# Tuning a nanobody against an acyl carrier protein

The starting design is a nanobody that sits against helices and loops of an acyl carrier protein from Nonomuraea.

Target sequence: MDELTTAVRAAWEQSLNVSVGDDADFFRLGGDSMKAITICAKVEESCQVRPRLRVLFDNPRFDAYVNAVSEIVREKRP

Starting nanobody: EVQLVESGGGVVQPGGSLRLSCAASGSTSNVQTMAWYRQAPGKQRELVALIDRRGSTYSADSVKGRFTISRVNAKDTVYLQMNSLRPEDTALYYCYMLRRGRDGWEEYWGQGTLVTVSS

Predicted structure:
């Protein structure tokens, strides 16, 4: 569980160039479509699933995004 | 509400070119992203190219250098110029729009236009 959160936080921090807390908001941190694509690619590299772009836009709070990605990972792994 | 209509698909030989068009109609304010996706039979739908509201573009590695997304006149028409087509580019190509509506993000898909690359 903490491994997923750690990977997603790294993806956000590397793509947005800022520290990311659990209540961080993607758009308030300067997120855009290009950064969202970068985040999705980093998540795929770490977690072997590639979330659709809308997942981040629908869940822009960091903790909400981690939960959404967690659901996708659980559906893909037996 | 928004409707997306693709056109320009068809059958071409390997090495050929096609230009896909996507026209948006309806309320097209606050568009964040327009994109082209494709889906080959038995495969997942994949992002091919994207243009954001600032005009920055992305192309997937599999098509980089061959496909170019562009937008004309900020009136929400996008094109996908496809050059040096290969059999593996055969797919149904979908136009996609992400915009900010009154009650949240809205996602719109076109019906798709078929591209077949065969010798």
């Amino acid at each position: 569980m903490d491994e997923l959160t750690t990977a997603v936080r790294a993806a956000w921090e590397q793509s947005l160039n800022v520290s990311v807390g659990d209540d961080a908001d993607f758009f308030r941190l300067g997120g855009d479509s290009m950064k969202a694509i970068t985040i999705c690619a980093k998540v795929e590299e770490s977690c072997q699933v590639r979330p659709r772009l809308r997942v981040l836009f629908d869940n822009p709070r960091f903790d909400a995004y981690v939960n959404a990605v967690s659901e996708i990972v659980r559906e893909k792994r037996p | 509400e928004v409707q997306l209509v693709e056109s320009g698909g068809g059958v071409v030989q390997p090495g050929g070119s096609l230009r896909l068009s996507c026209a948006a109609s309806g309320s097209t304010s606050n568009v964040q992203t327009m994109a082209w996706y494709r889906q080959a039979p038995g495969k997942q739908r994949e992002l091919v190219a994207l243009i954001d509201r600032r005009g920055s573009t992305y192309s997937a590695d599999s098509v980089k250098g061959r496909f170019t997304i562009s937008r004309v006149n900020a009136k929400d028409t996008v094109y996908l110029q496809m050059n040096s087509l290969r059999p593996e580019d055969t797919a149904l190509y979908y136009c996609y729009m992400l915009r900010r509506g009154r009650d949240g993000w809205e996602e719109y898909w076109g019906q798709g236009t078929l591209v077949t690359v065969s010798s």

All three binding loops take part. In CDR1, Gln32 and Thr33 hydrogen-bond to target Ser33. In CDR2, Leu50, Ser56 and Tyr58 cover target Ser33, Met34 and Ile37, helped by framework Leu47. In CDR3, Leu98 and Trp105 meet target Phe57, while Glu107 lies against target Arg54.

Every structure and effect described here is computed from models of the interface, not measured. Residues are numbered sequentially along each chain, not by an antibody scheme. Each design is compared with the parent sequence, the best so far.

## Design 1: p.Tyr58Phe/p.Glu107Asp

Problem: Binder Tyr58 rests on target Met34 and Ile37, and binder Glu107 on target Arg54. What happens when the first loses its hydroxyl and the second is shortened?

Solution: Predicted binding improves, and this becomes the parent sequence. Asp107 stays against target Arg54 and adds a salt bridge to target Arg52. Phe58 touches target Met34, now joined by binder Leu50. The charge pairing may explain the gain, though neither mutation is tested alone.

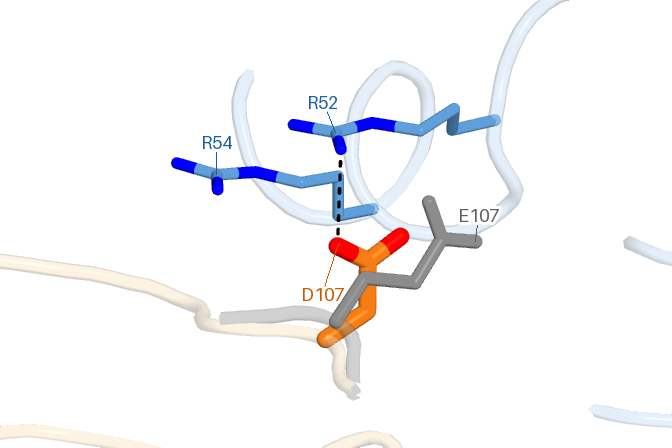
p.Glu107Asp near target Arg52 and Arg54, with the old binder overlaid on the new pose (old side chain gray, new orange, target residues blue). Each close-up shows one of several predicted models, with close polar atoms joined by dashes; only those that persist from model to model count as bonds in the text.

## Design 2: p.Gln32Glu

Problem: Binder Gln32 leans on target Phe57. How does an acid of similar shape fare?

Solution: It improves predicted binding and joins the parent sequence. Glu32 keeps the contact and hydrogen-bonds to target Ser33, perhaps because a carboxylate is a strong acceptor for a hydroxyl.

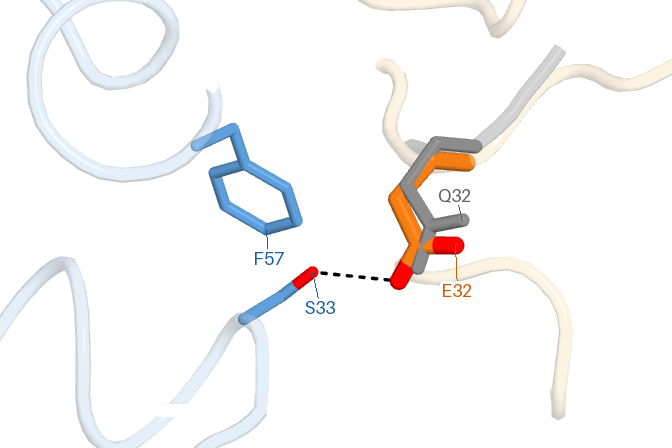
p.Gln32Glu beside target Ser33 and Phe57.

## Design 3: p.Glu32Tyr/p.Asp107Glu

Problem: Binder Glu32 contacts target Ser33 and Phe57, while binder Asp107 now pairs with target Arg52 and Arg54. What do an aromatic ring and a longer acid do in their places?

Solution: Predicted binding is greatly reduced, and the parent sequence stays. The nanobody cannot be placed reliably, so its contacts are unknown. Tyrosine may crowd the site, but either mutation could contribute.

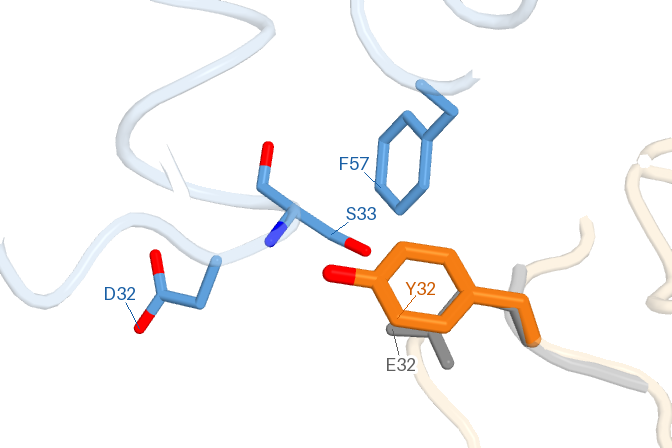
p.Glu32Tyr overlaid on the parent pose, with target Asp32, Ser33 and Phe57.

## Design 4: p.Arg53Leu/p.Asp107Glu

Problem: Binder Arg53 has no consistent partner, whereas binder Asp107 bridges target Arg52 and Arg54. What if leucine accompanies the longer acid?

Solution: The pair reduces predicted binding and is dropped. Glu107 touches both target arginines but forms a salt bridge only with Arg52. Binder Arg45 loses a backbone hydrogen bond to target Arg50, and binder Leu50 leaves target Met34. Aspartate's shorter reach may fit better, although Leu53 could also matter.

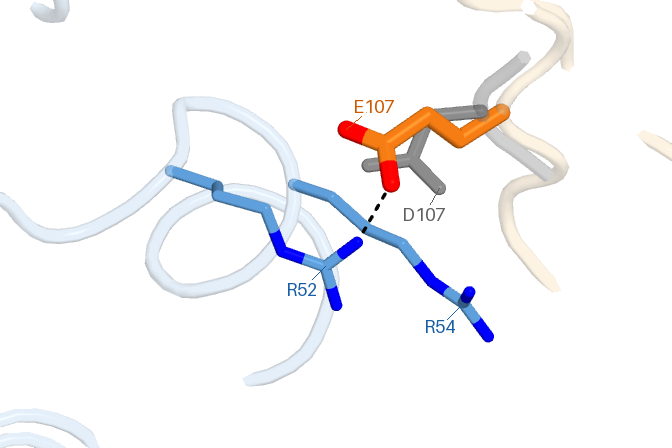
p.Asp107Glu with target Arg52 and Arg54.

## Design 5: p.Phe58Leu

Problem: In the current parent sequence, binder Phe58 sits against target Ile37. Does its ring matter?

Solution: Predicted binding is essentially unchanged, so Phe58 stays. Leu58 touches target Met34 instead, and binder Arg54 gains a salt bridge to target Asp32. This greasy patch appears to accept either hydrophobic side chain in this background.

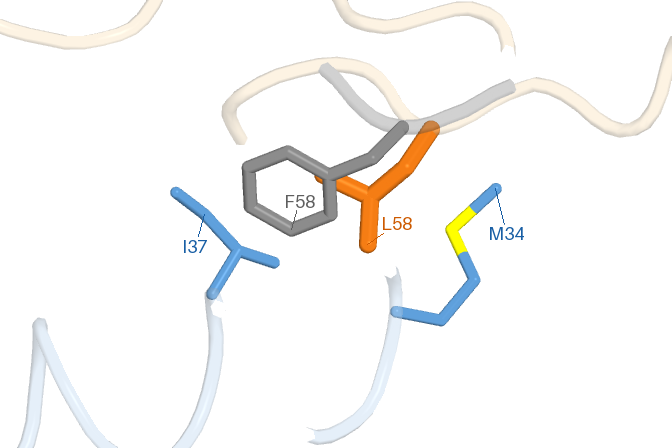
p.Phe58Leu next to target Met34 and Ile37.

## Design 6: p.Trp105Glu

Problem: Binder Trp105 lies over target Phe57 and Asp58, with backbone-mediated hydrogen bonds to target Arg54 and Phe57. What does glutamate do here?

Solution: Predicted binding falls sharply, no dependable pose emerges, and Trp105 is retained. Glutamate probably sacrifices a broad packing surface while bringing negative charge close to target Asp58.

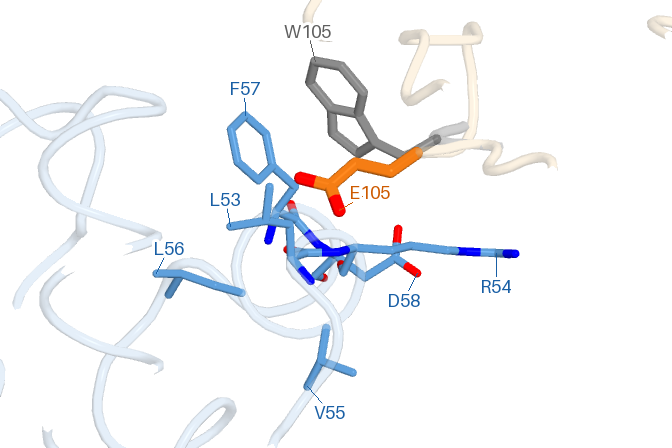
p.Trp105Glu overlaid on the parent pose, with target Leu53 through Asp58.

## Design 7: p.Ser56Gly/p.Leu98Phe

Problem: Binder Ser56 grazes target Met34, and binder Leu98 nestles among target Leu53, Arg54 and Phe57. What comes of shrinking one and enlarging the other?

Solution: There is little change in predicted binding, and neither is kept. Gly56 makes no lasting contact, while Phe98 keeps leucine's partners. The pose shifts: binder Thr33 and Trp105 gain packing, while binder Glu32, Leu50 and Asp52 lose contacts. These changes may cancel out.

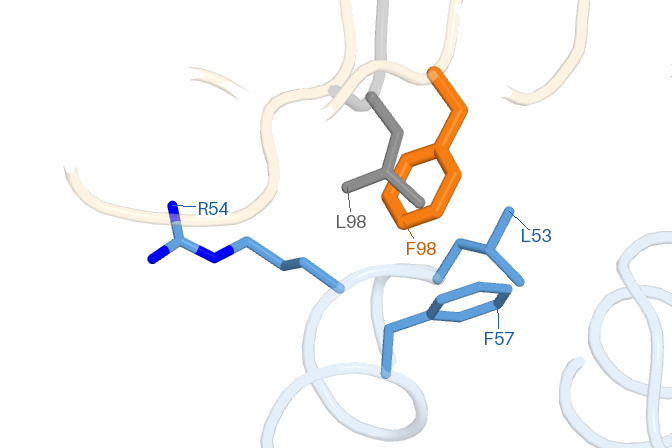
p.Leu98Phe among target Leu53, Arg54 and Phe57.

## Design 8: p.Tyr96Phe

Problem: Binder Tyr96 only brushes target Leu53 and Arg54. What happens without its hydroxyl?

Solution: Predicted binding is strongly reduced and the pose becomes uncertain, so Tyr96 stays. Its faint contacts do not explain this. The hydroxyl might help organize the nanobody's own binding surface.

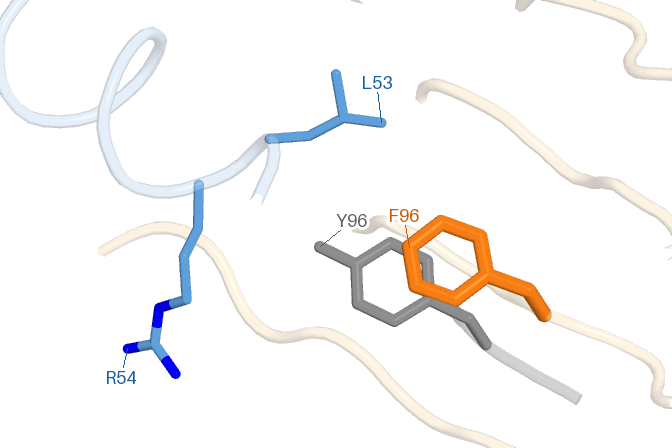
p.Tyr96Phe near target Leu53 and Arg54.

## Design 9: p.Trp105Phe

Problem: Binder Trp105 covers target Phe57 and Asp58. How does a smaller ring compare?

Solution: Predicted binding holds about level, and the parent sequence stands. Phe105 covers the same residues, with backbone hydrogen bonds to target Arg54 and Asp58, although binder Leu50 and Asp52 lose touch with target Met34. A phenyl ring seems to supply enough of tryptophan's packing.

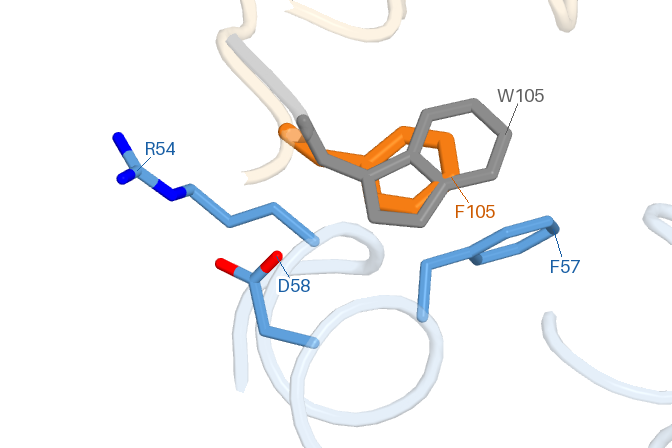
p.Trp105Phe with target Arg54, Phe57 and Asp58.

## Design 10: p.Asp52Asn/p.Tyr96Val

Problem: Binder Asp52 touches target Met34, and binder Tyr96 skims target Leu53 and Arg54. What follows from neutralizing the acid and swapping the ring for valine?

Solution: A large reduction in predicted binding, with no trustworthy pose, rules out the pair. Design 8 suggests that losing Tyr96 could suffice, leaving the effect of Asn52 unresolved.

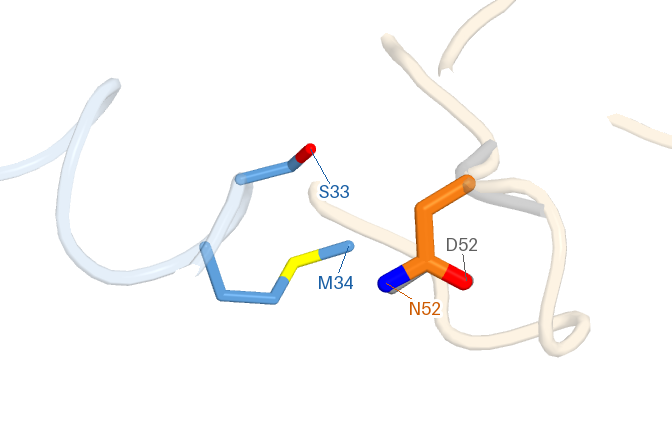
p.Asp52Asn overlaid on the parent pose, with target Ser33 and Met34.

## Design 11: p.Tyr96Gln

Problem: Binder Tyr96 sits at the fringe of target Leu53 and Arg54. Can a polar amide take its place?

Solution: Predicted binding is again greatly reduced, the placement is unreliable, and tyrosine remains. Since neither a plain ring nor a flexible polar group substitutes, the position may need both ring and hydroxyl.

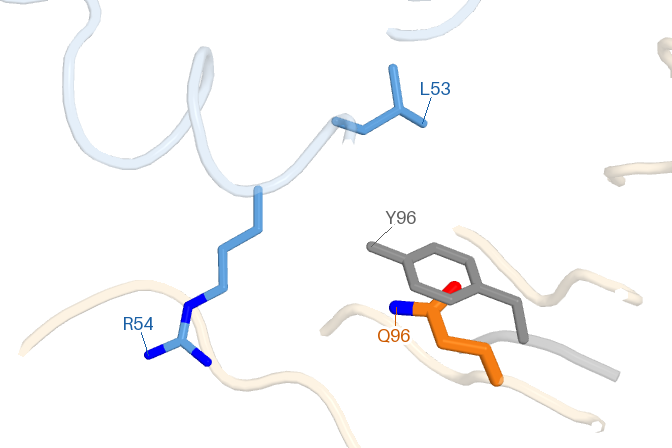
p.Tyr96Gln beside target Leu53 and Arg54.

## Design 12: p.Leu98Asn

Problem: Binder Leu98 contacts target Leu53, Arg54 and Phe57. What does a polar side chain of similar size do?

Solution: It reduces predicted binding steeply and is discarded. No convincing pose is found. Asparagine would probably have to shed water in a largely nonpolar site without gaining hydrogen bonds in return.

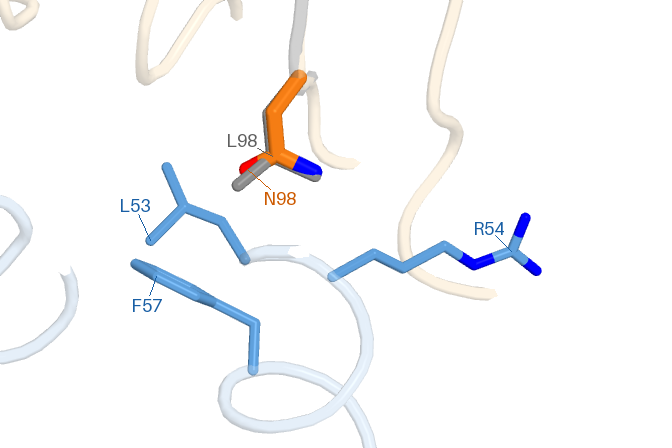
p.Leu98Asn overlaid on the parent pose, with target Leu53, Arg54 and Phe57.

## Design 13: p.Thr33Phe

Problem: Binder Thr33 hydrogen-bonds to target Ser33 and touches target Leu53. What happens when a large nonpolar ring replaces it?

Solution: Predicted binding is greatly improved, giving a new parent sequence. Phe33 presses against target Leu53 and Phe57, and binder Ser56 settles onto target Met34. Threonine's hydrogen bond disappears, as do those from binder Glu32 to target Ser33 and binder Arg45 to target Arg50, and binder Leu50 leaves target Met34. Burying more hydrophobic surface apparently outweighs these losses.

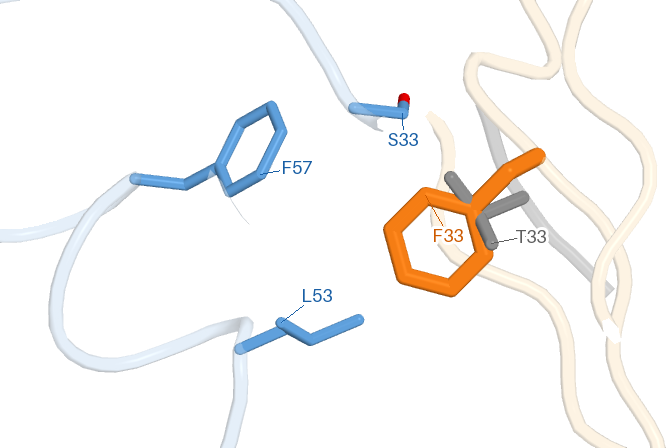
p.Thr33Phe with target Ser33, Leu53 and Phe57.

## Design 14: p.Ser56Gly/p.Trp105Tyr

Problem: Binder Ser56 now rests on target Met34, and binder Trp105 on target Phe27 and Phe57. How do glycine and tyrosine compare?

Solution: Together they reduce predicted binding substantially, so neither is adopted. Gly56 hardly reaches target Met34. Tyr105 still lies on target Phe57 but loses the hydrogen bond to its backbone and the contact with target Phe27. Both positions tolerated changes earlier, so tyrosine itself or the Phe33 background may make the difference.

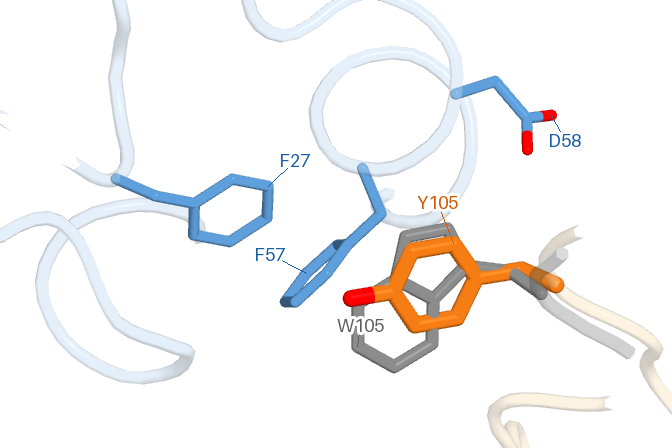
p.Trp105Tyr near target Phe27, Phe57 and Asp58.

## Design 15: p.Arg54Phe

Problem: The binder's own Arg54 forms a salt bridge with target Asp32. What is the effect of trading its charge for a ring?

Solution: Predicted binding drops heavily, and arginine stays. Phe54 finds no stable partner, and binder Leu47 loses contact with target Ile37. The likely cost is giving up a charge pair with no packing to replace it.

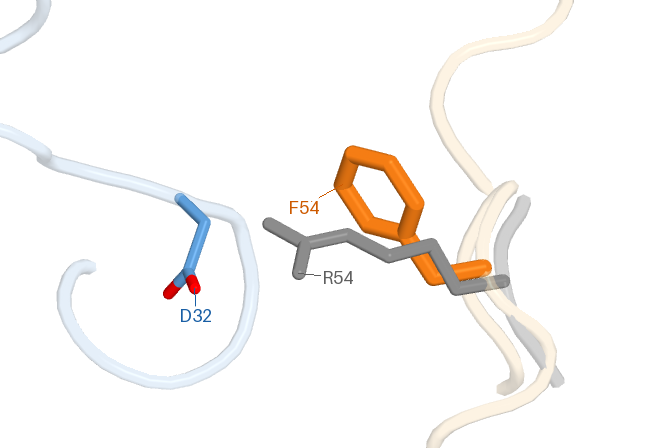
Binder p.Arg54Phe beside target Asp32.

## Design 16: p.Ser56Thr/p.Phe58Leu

Problem: Binder Ser56 touches target Met34, and binder Phe58 spans target Met34 and Ile37. How do branched side chains fare here?

Solution: Predicted binding is much reduced, and the parent sequence is kept. Both replacements keep the same partners, so the contacts offer no explanation. Leu58 was neutral in design 5, which casts suspicion on Thr56, but the background has since changed.

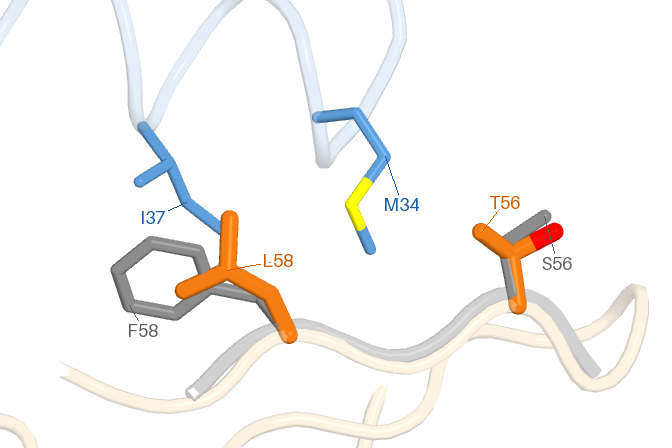
p.Ser56Thr/p.Phe58Leu with target Met34 and Ile37.

## Design 17: p.Arg54Pro/p.Asp107Ser

Problem: Binder Arg54 pairs with target Asp32, and binder Asp107 with target Arg54. What happens with uncharged proline and serine?

Solution: The result is greatly reduced predicted binding and no credible pose, so both are set aside. Neither can form a salt bridge, and proline may also distort CDR2. Their effects cannot be separated.

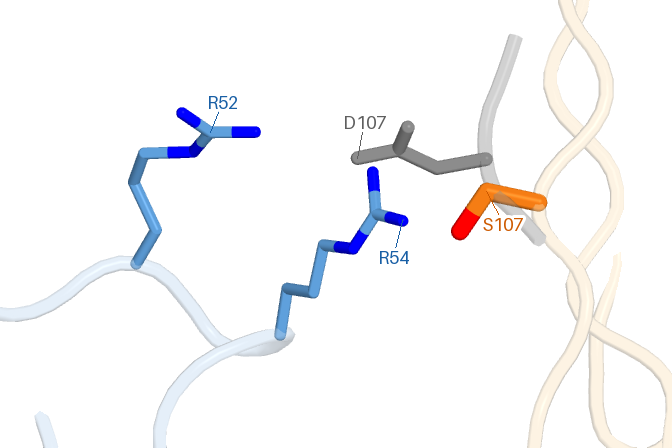
p.Asp107Ser near target Arg52 and Arg54.

## The final design: p.Gln32Glu/p.Thr33Phe/p.Tyr58Phe/p.Glu107Asp

Design 13, which carries the mutations of designs 1 and 2, is the best overall. Its predicted binding is greatly improved over the start, and its interface is modelled with confidence.

Final sequence: EVQLVESGGGVVQPGGSLRLSCAASGSTSNVEFMAWYRQAPGKQRELVALIDRRGSTFSADSVKGRFTISRVNAKDTVYLQMNSLRPEDTALYYCYMLRRGRDGWEDYWGQGTLVTVSS

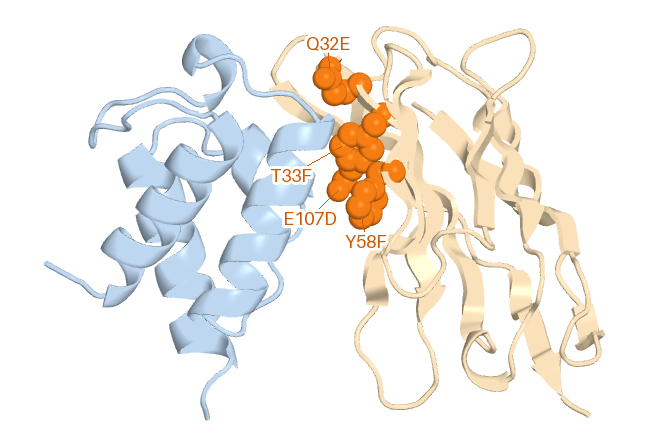
The final complex, with the target pale blue, the binder pale orange and side chains that differ from the start as orange spheres.

## What this target wants from a binder

The predictions favor hydrophobic cover over target Leu53 and Phe57. On the binder, that means phenylalanine at 33, a nonpolar residue such as leucine at 98, and tryptophan at 105, where phenylalanine was also tolerated before Phe33 arrived. Binder Glu32, preferred to glutamine, borders this patch. Target Met34 and Ile37 form another patch, covered by binder Leu47, Leu50, Asp52, Ser56 and Phe58.

Around these patches, the predictions favor complementary charges: binder Arg54 facing target Asp32, and a short acid at binder 107 near target Arg52 and Arg54.

They disfavor binder Asn98, Glu105 and Phe54, and, alongside Phe33, the pairs Gly56 with Tyr105 and Thr56 with Leu58. They also favor leaving binder Tyr96 alone: it scarcely meets the target, yet every design that replaces it has far weaker predicted binding.